Target, a bacterial ACT domain-containing protein: MAVPSTSVGRDPVRQFSIFSENRVGQLHDLTSLFKQHNVHIMAITVLDTTDSAIVRVIVDDPDKARELMVNNDFPYTECEVLAVELGDESQLRPVLAAIYQAEINVHYVYSFIKRPQGGSALVISIEDIDVATQALNQCGFKVLTQRDISR

Starting design, a 67-residue minibinder: DEREAEIRQLPRILKFVRRIARRSPGGGGRPRRFIRRVLEDLKRTFANDPEIGEAADELFAEILARR

Predicted complex (target, then binder):
């Protein structure tokens, strides 16, 4: 019984990229919609131009978030991201060094603002998430799963 | 196949990008960079489907080249 599907084998954190016009209050409307339906934003970063925005979010209920975006006509995409627990600030450089030594391309980084268990974590958008996960685990860093974040 | 919902977003994202390009016909650096970042996020969604990524590259290149 060589079962590779030991329940939590692969459960990477999901990021939504939500594309919106940067009209007055649209970010407020999006966050209010999530709050109304008990979807909590765990991490967020916003890239904008004069009248448009990309809102990148990590949420505790991705299935509900997806439903809300479809029902409210927000164009979006999803991708997997690396979420790395930080015990304290001194671990930032060692985490980045481990990724650098693995020669994996990092696209961007941002921070969690809220976690169910508390503590700090980084969101890292990265080219090869499975290799990066292995490299970080070998260095003793905890890579979070979506299940670790949901609730 | 579970990619169907993600593929269904492609026309909506393209409409969004075309609207940005139309509002900034001079092709200034900031709108061009923003459109490229939309493409980057889209390609990460389809990282395991290079044919979709290549089609996105061609469509975005056409959008960016039109002024």
């Amino acid at each position: 019984m060589a079962v590779p599907s030991t329940s939590v084998g692969r459960d990477p954190v999901r990021q939504f990229s939500i594309f919106s016009e940067n009209r007055v209050g649209q970010l407020h409307d999006l966050t209010s919609l999530f709050k109304q339906h008990n979807v909590h934003i765990m991490a967020i970063t916003v890239l904008d131009t004069t009248d448009s925005a990309i809102v990148r979010v990590i949420v505790d209920d991705p299935d509900k978030a997806r439903e809300l975006m479809v029902n409210n006509d927000f164009p979006y995409t999803e991708c997997e991201v690396l979420a790395v627990e930080l015990g304290d600030e001194s671990q930032l450089r060692p985490v980045l060094a481990a990724i650098y030594q693995a020669e994996i391309n990092v696209h961007y980084v941002y921070s969690f603002i809220k976690r169910p268990q508390g503590g700090s974590a980084l969101v890292i958008s990265i080219e090869d998430i499975d290799v990066a996960t292995q490299a970080l685990n070998q260095c003793g860093f905890k890579v979070l799963t979506q299940r670790d974040i949901s609730r | 196949d579970e990619r169907e919902a993600e593929i269904r977003q492609l026309p909506r994202i393209l409409k969004f990008v075309r609207r940005i390009a139309r509002r900034s016909p001079g092709g200034g650096g900031r709108p061009r960079r923003f459109i490229r970042r939309v493409l980057e996020d889209l390609k990460r969604t389809f990282a395991n489907d290079p044919e979709i990524g290549e089609a996105a590259d061609e469509l975005f290149a056409e959008i960016l080249a039109r002024r």

The site centres on the target's strands, including Ser17, Phe19, Ile54, Arg56 and Tyr76 to Cys79, with acidic loop residues Glu21, Asp51 and Asp73 nearby. The binder meets it with its first two helices. All structures and changes in binding described here are computed, not measured. Each round makes replacements in the current lead, initially the starting design, and is compared with it.

Problem: In round 1, is R23K/F34M something I'd regret ordering?

Solution: Not really; predicted binding is about the same, and the lead stays. On helix 1, Lys23 only rests against target Asp51, where Arg23 forms salt bridges with Glu21 and Asp51. On helix 2, Met34 keeps Phe34's contacts with target Asp48, Thr49 and Ile54, trading Ser52 and Ala53 for Leu47. A flexible hydrophobic chain seems a passable substitute for the ring.

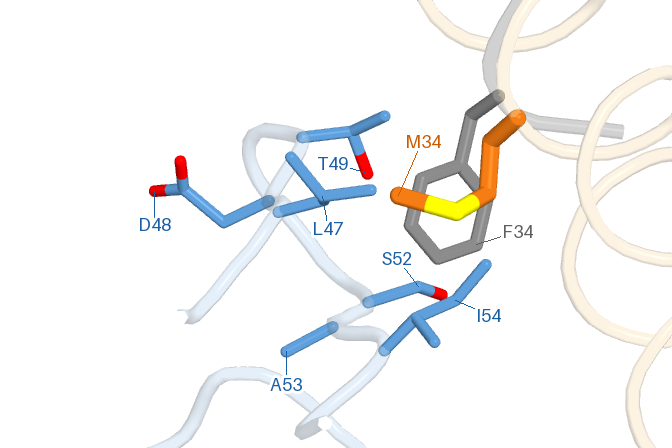
F34M beside target Leu47 to Thr49 and Ser52 to Ile54, with the old side chain gray, the new one orange and target residues blue. Each close-up shows one of several predicted models, with close polar atoms joined by dashes; only those that persist from model to model count as bonds in the text.

Problem: In round 2, does the E6R variant hold onto the target as well as before?

Solution: Yes, and it is predicted to hold even better. Glu6, on helix 1, pairs with target Arg14 but sits near the like-charged Glu78. Arg6 packs against Glu78, while binder Glu2 picks up a salt bridge to Arg14. The reversal plausibly removes repulsion without leaving Arg14 unpaired. E6R is carried forward.

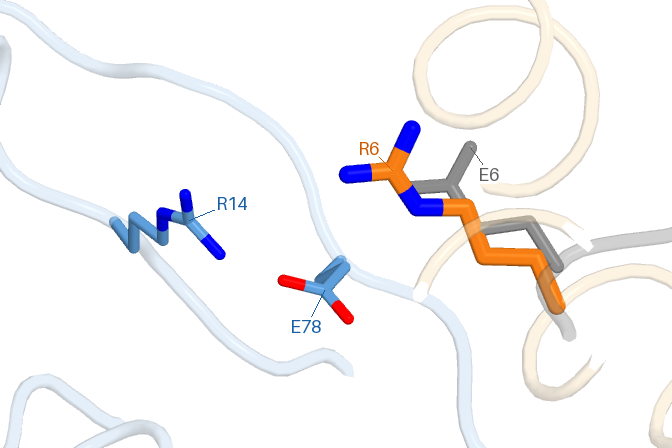
E6R with target Arg14 and Glu78.

Problem: In round 3, how is binding affected by L42M?

Solution: Negatively, in the prediction, so the lead stands. Leu42, on helix 2, packs against target Thr77, which Met42 only grazes. Branched leucine may fill this spot better in the present design.

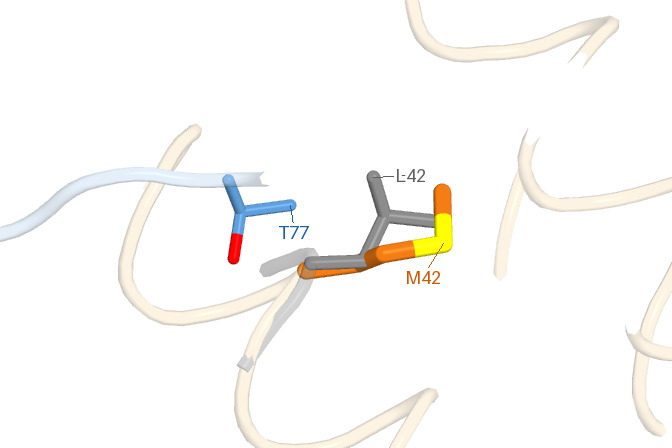
L42M with target Thr77.

Problem: In round 4, how does I20V/D41N affect the thermodynamic favourability of binding?

Solution: Predicted favourability drops sharply, and the pair is discarded. Ile20, on helix 1, rests on target Ser52. Asp41, on helix 2, hydrogen-bonds to target Ser17 and forms a salt bridge with Arg56. The variant cannot be placed reliably. Asparagine lacks the charge for that bridge, a plausible cause, though the shorter Val20 may contribute.

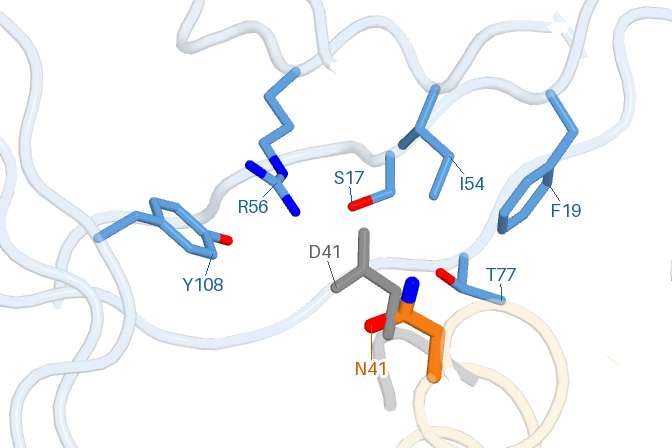
D41N among target Ser17, Phe19, Ile54 and Arg56.

Problem: In round 5, does the binder attach better after F34G/V38R?

Solution: No, it is predicted to attach far less well, and the lead is kept. Binder Phe34 and Val38 share target Ile54, with Val38 also touching Phe19. No trustworthy bound structure emerges. Glycine removes a broad packing surface and arginine brings charge to a hydrophobic patch; either could be damaging.

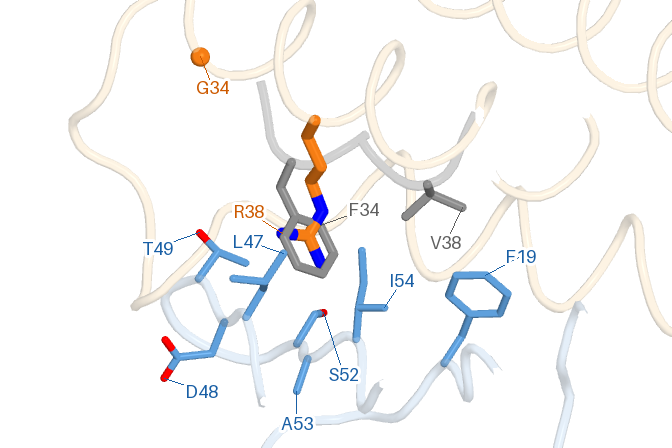
F34G/V38R laid onto the earlier design's pose, near target Phe19, Leu47 and Ile54.

Problem: In round 6, would I regret ordering V38W/D41Q/T45R?

Solution: Probably; predicted binding is much worse, so none is kept. In the lead, Val38 covers target Phe19 and Ile54, Asp41 engages Ser17 and Arg56, and Thr45 packs on Thr77 and hydrogen-bonds to Glu78's backbone. The variant's position is uncertain. Three larger side chains on one face of helix 2 may crowd the strands, and Asp41's charge is gone too.

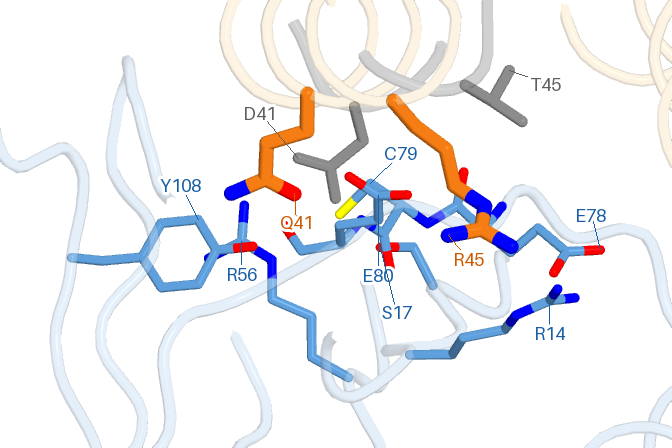
D41Q and T45R laid onto the earlier design's pose, near target Ser17, Arg56 and Glu78.

Problem: In round 7, does the R12I/F16L/V38A variant keep its grip on the target?

Solution: No, its modelled grip is weaker, and the lead stays. On helix 1, Ile12 keeps target Pro75 but loses Arg12's salt bridge to Asp73. Leu16 keeps target Phe19, exchanging Ser20 and Ser52 for Glu21. Ala38 no longer reaches target Ile54. Smaller side chains probably cover the site less fully, though the blame cannot be divided.

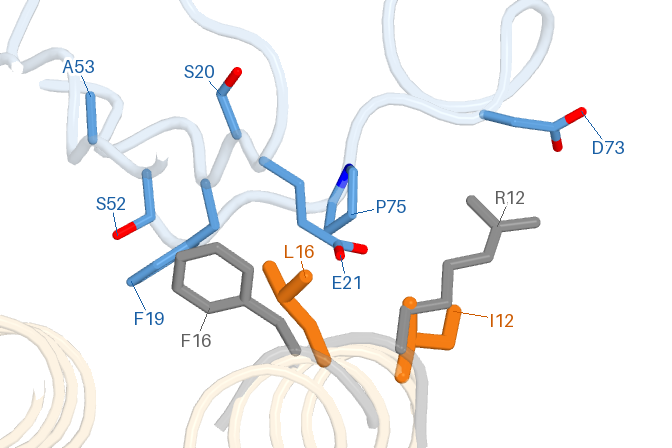
F16L and R12I with target Phe19, Ser20, Ser52, Asp73 and Pro75.

Problem: In round 8, what does E2V/D41W do to binding?

Solution: It greatly weakens predicted binding, and both are dropped. Glu2, early in helix 1, forms salt bridges with target Arg14 and Arg66, while Asp41 pairs with Arg56. The variant has no dependable placement. Both acids are lost, and tryptophan may be too bulky for the polar spot by target Ser17.

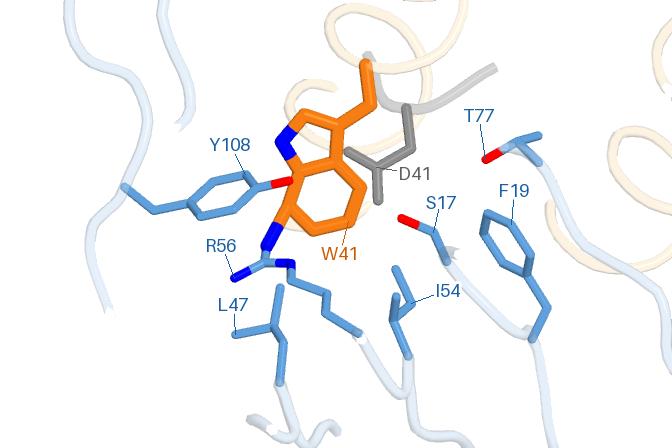
D41W among target Ser17, Phe19, Ile54 and Arg56.

Problem: In round 9, how does the favourability of binding respond to R44M?

Solution: It is essentially unaffected in the calculation, so the lead is unchanged. Arg44, on helix 2, touches target Cys79 and hydrogen-bonds to His107, but lies near the positive Arg56. Met44 keeps only Cys79, and binder Glu40 takes over the bond to His107. That handover, with less repulsion, may balance the losses.

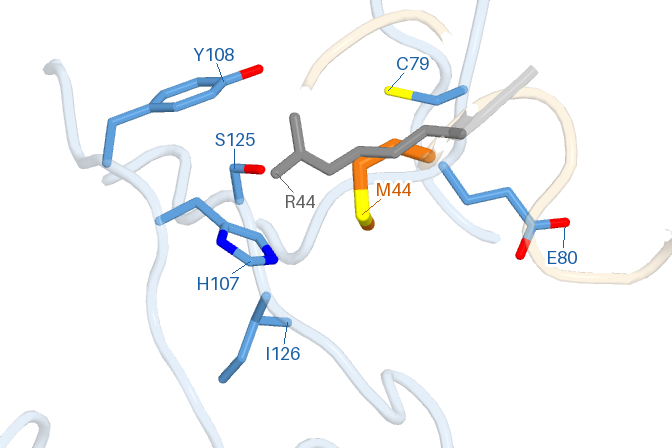
R44M with target Cys79, His107 and Tyr108.

Problem: In round 10, does S24H/R37N make the binder attach better than before?

Solution: Yes, it is predicted to attach better. Binder Ser24, in a loop, has no stable contact, whereas His24 hydrogen-bonds to target Asp51. On helix 2, Arg37 only brushes target Leu47 and Ile54, while the compact Asn37 settles against Leu47. Binder Arg23 also gains a hydrogen bond to target Ser52. Either replacement could explain the gain, and both enter the current lead.

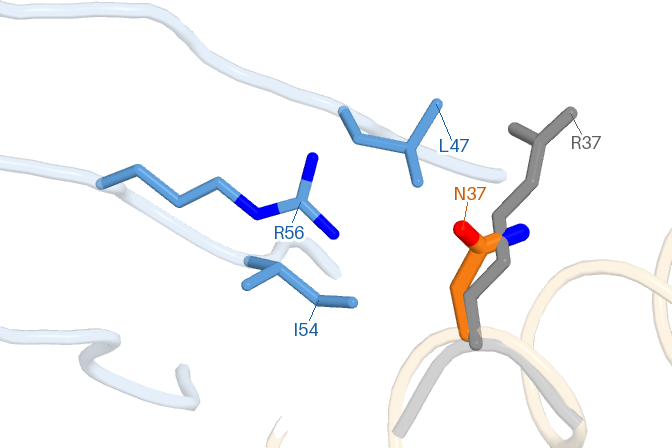
R37N with target Leu47, Ile54 and Arg56.

Problem: In round 11, is N37P an order I'd regret?

Solution: Probably; computed binding is far worse, and Asn37 stays. It packs on target Leu47, while the proline variant yields no reliable complex. Proline lacks a backbone amide hydrogen and likely distorts helix 2 between binder Phe34 and Val38.

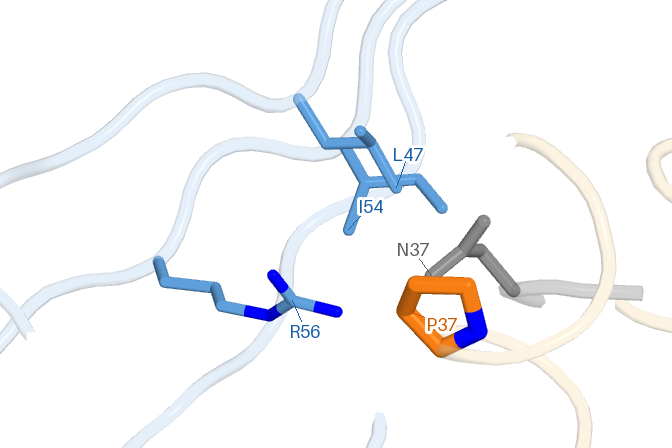
N37P with target Leu47, Ile54 and Arg56.

Problem: In round 12, does the R12L/F16V/R44I variant hold on as well as the current lead?

Solution: No, it is expected to hold far less well and is set aside. Leu12 retains target Pro75 but loses the hydrogen bond to Asp73's backbone. Val16 touches Glu21 in place of target Phe19, Ser20 and Ser52. Ile44 keeps target Cys79 without His107. Since methionine is tolerated at 44, the helix 1 losses are the likelier cause, though this is not isolated.

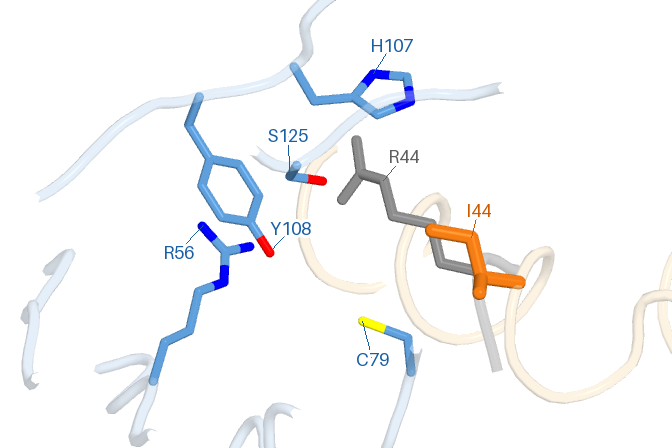
R44I with target Arg56, Cys79 and His107.

Problem: In round 13, how is binding affected by Q9K/I13V/R30L?

Solution: Very negatively, by prediction, so the lead stands. On helix 1, Lys9 still packs on target Tyr76 but lacks Gln9's hydrogen bond to its backbone. Val13 keeps target Phe19 and adds Pro75. On helix 2, Leu30 packs on target Thr49, which Arg30 only skims. Binder Arg12 loses its backbone bond to target Asp73, and Ile20 leaves Ser52. These mixed changes do not clearly explain so large a drop.

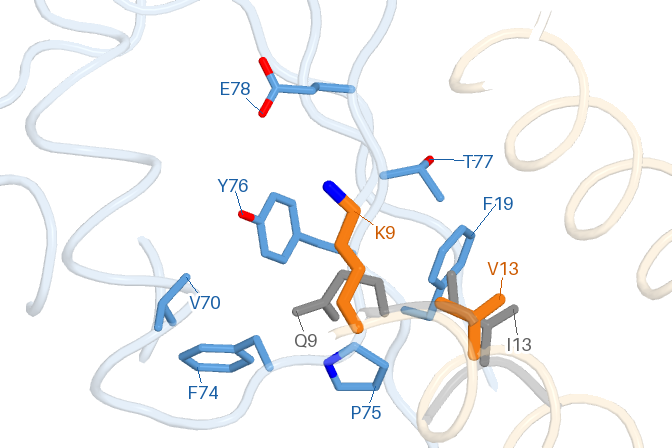
Q9K and I13V with target Phe19, Pro75 and Tyr76.

Problem: In round 14, how does E2A/L42M/T45G change the thermodynamic favourability of binding?

Solution: It goes up in the prediction, and all three join the current lead. Ala2 packs on target Arg66, giving up Glu2's salt bridges but escaping the like charges of Asp63 and Glu78. Met42 only grazes target Thr77, and Gly45 loses Thr45's packing there and its bond to Glu78's backbone. Binder Phe34 gains target Leu47, while Gln9 loses its bond to Tyr76. The contacts do not readily explain the gain. L42M alone fares worse in round 3, so its companions may compensate or alter its surroundings.

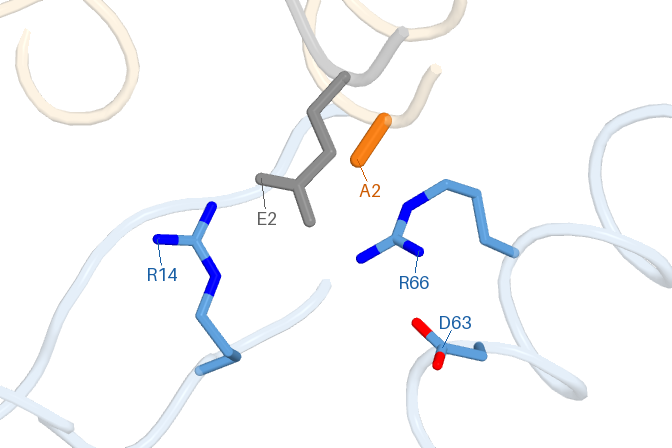
E2A with target Arg14, Asp63 and Arg66.

Problem: In round 15, does the binder attach better after D1S/A5V/R66N?

Solution: No, it is modelled as attaching about as before, and the lead stays. Binder positions 1, at the terminus, and 66, on helix 3, have no lasting target contact with either side chain. On helix 1, Val5 packs on target Arg66 more than Ala5 does, but Ala2 loses that contact, perhaps an even trade.

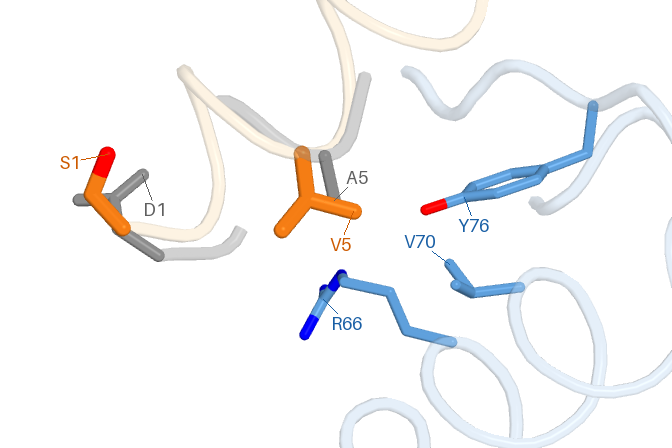
A5V and D1S with target Arg66, Val70 and Tyr76.

Problem: In round 16, would ordering R23L be cause for regret?

Solution: Not really; predicted binding barely moves, and Arg23 is retained. It forms a salt bridge with target Asp51 and a hydrogen bond to Ser52, whereas Leu23 hardly reaches Asp51. Water may compete for these polar partners, leaving the bonds worth little.

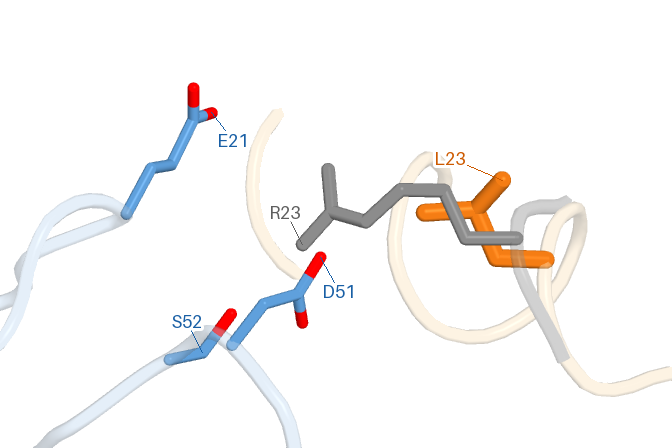
R23L with target Glu21, Asp51 and Ser52.

Problem: In round 17, does the A2Q/F34E variant still hold onto the target as well?

Solution: No, its predicted hold is much weaker, and it is dropped. Gln2 packs on target Arg66 as Ala2 does. Glu34 keeps only target Leu47 from Phe34's broad patch, and contacts shift along helix 1. The likelier culprit is Glu34, which puts an acid on a partly hydrophobic surface bordering target Asp48.

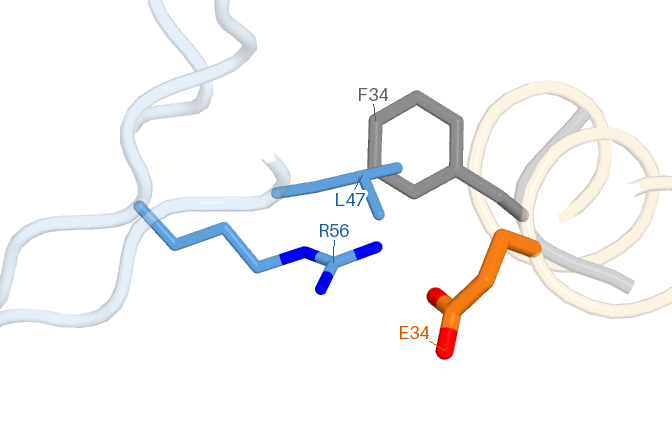
F34E with target Leu47 and Arg56, the old binder laid onto the new pose.

Problem: In round 18, how is binding affected by A5D?

Solution: Hardly at all, in the prediction, so Ala5 stays. It lightly touches target Arg66, Val70 and Tyr76. Asp5 packs on Val70 but forms no salt bridge with Arg66, and binder Phe34 loses target Leu47. With valine also tolerated, position 5 seems undemanding.

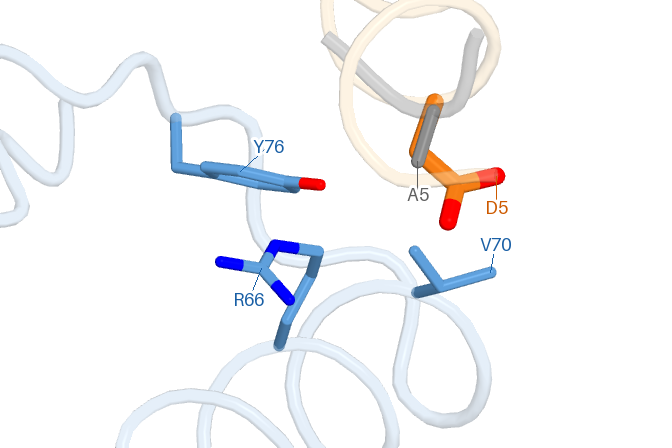
A5D with target Arg66, Val70 and Tyr76.

The best design overall comes from round 14 and carries E2A/E6R/S24H/R37N/L42M/T45G. Its predicted binding is far better than the starting design's, and its interface is modelled with confidence.

Final design: DAREARIRQLPRILKFVRRIARRHPGGGGRPRRFIRNVLEDMKRGFANDPEIGEAADELFAEILARR

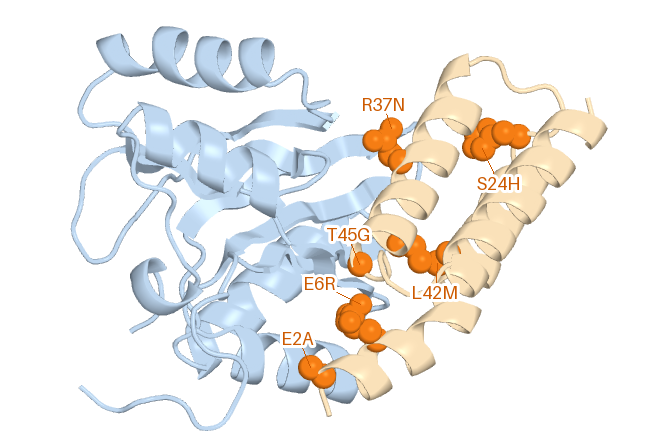
The final complex, target pale blue and binder pale orange, with side chains that differ from the start as orange spheres.

Against this target, the predictions favour a hydrophobic centre: binder Ile13, Phe16 and Val38 on target Phe19, and a large nonpolar residue at 34, phenylalanine or perhaps methionine, over Leu47 and Ile54. Beside it they favour aspartate at binder position 41, facing target Ser17 and Arg56. Every variant lacking it fares far worse, although each carries another replacement too.

Around that centre, they favour binder Arg6 by target Glu78, the only gain traced to a single replacement, and keeping Arg12 at target Asp73 and Gln9 at Tyr76. Binder His24 and Asn37 help as a pair; in the final model, Asn37 also hydrogen-bonds to target Arg56. Ala2, Met42 and Gly45 are supported only as a set. Binder positions 5, 23 and 44 leave room for variation.

The predictions weigh against proline within helix 2 and against variants that shrink Phe16, put glycine or an acid at 34, or bring bulk or charge to 38.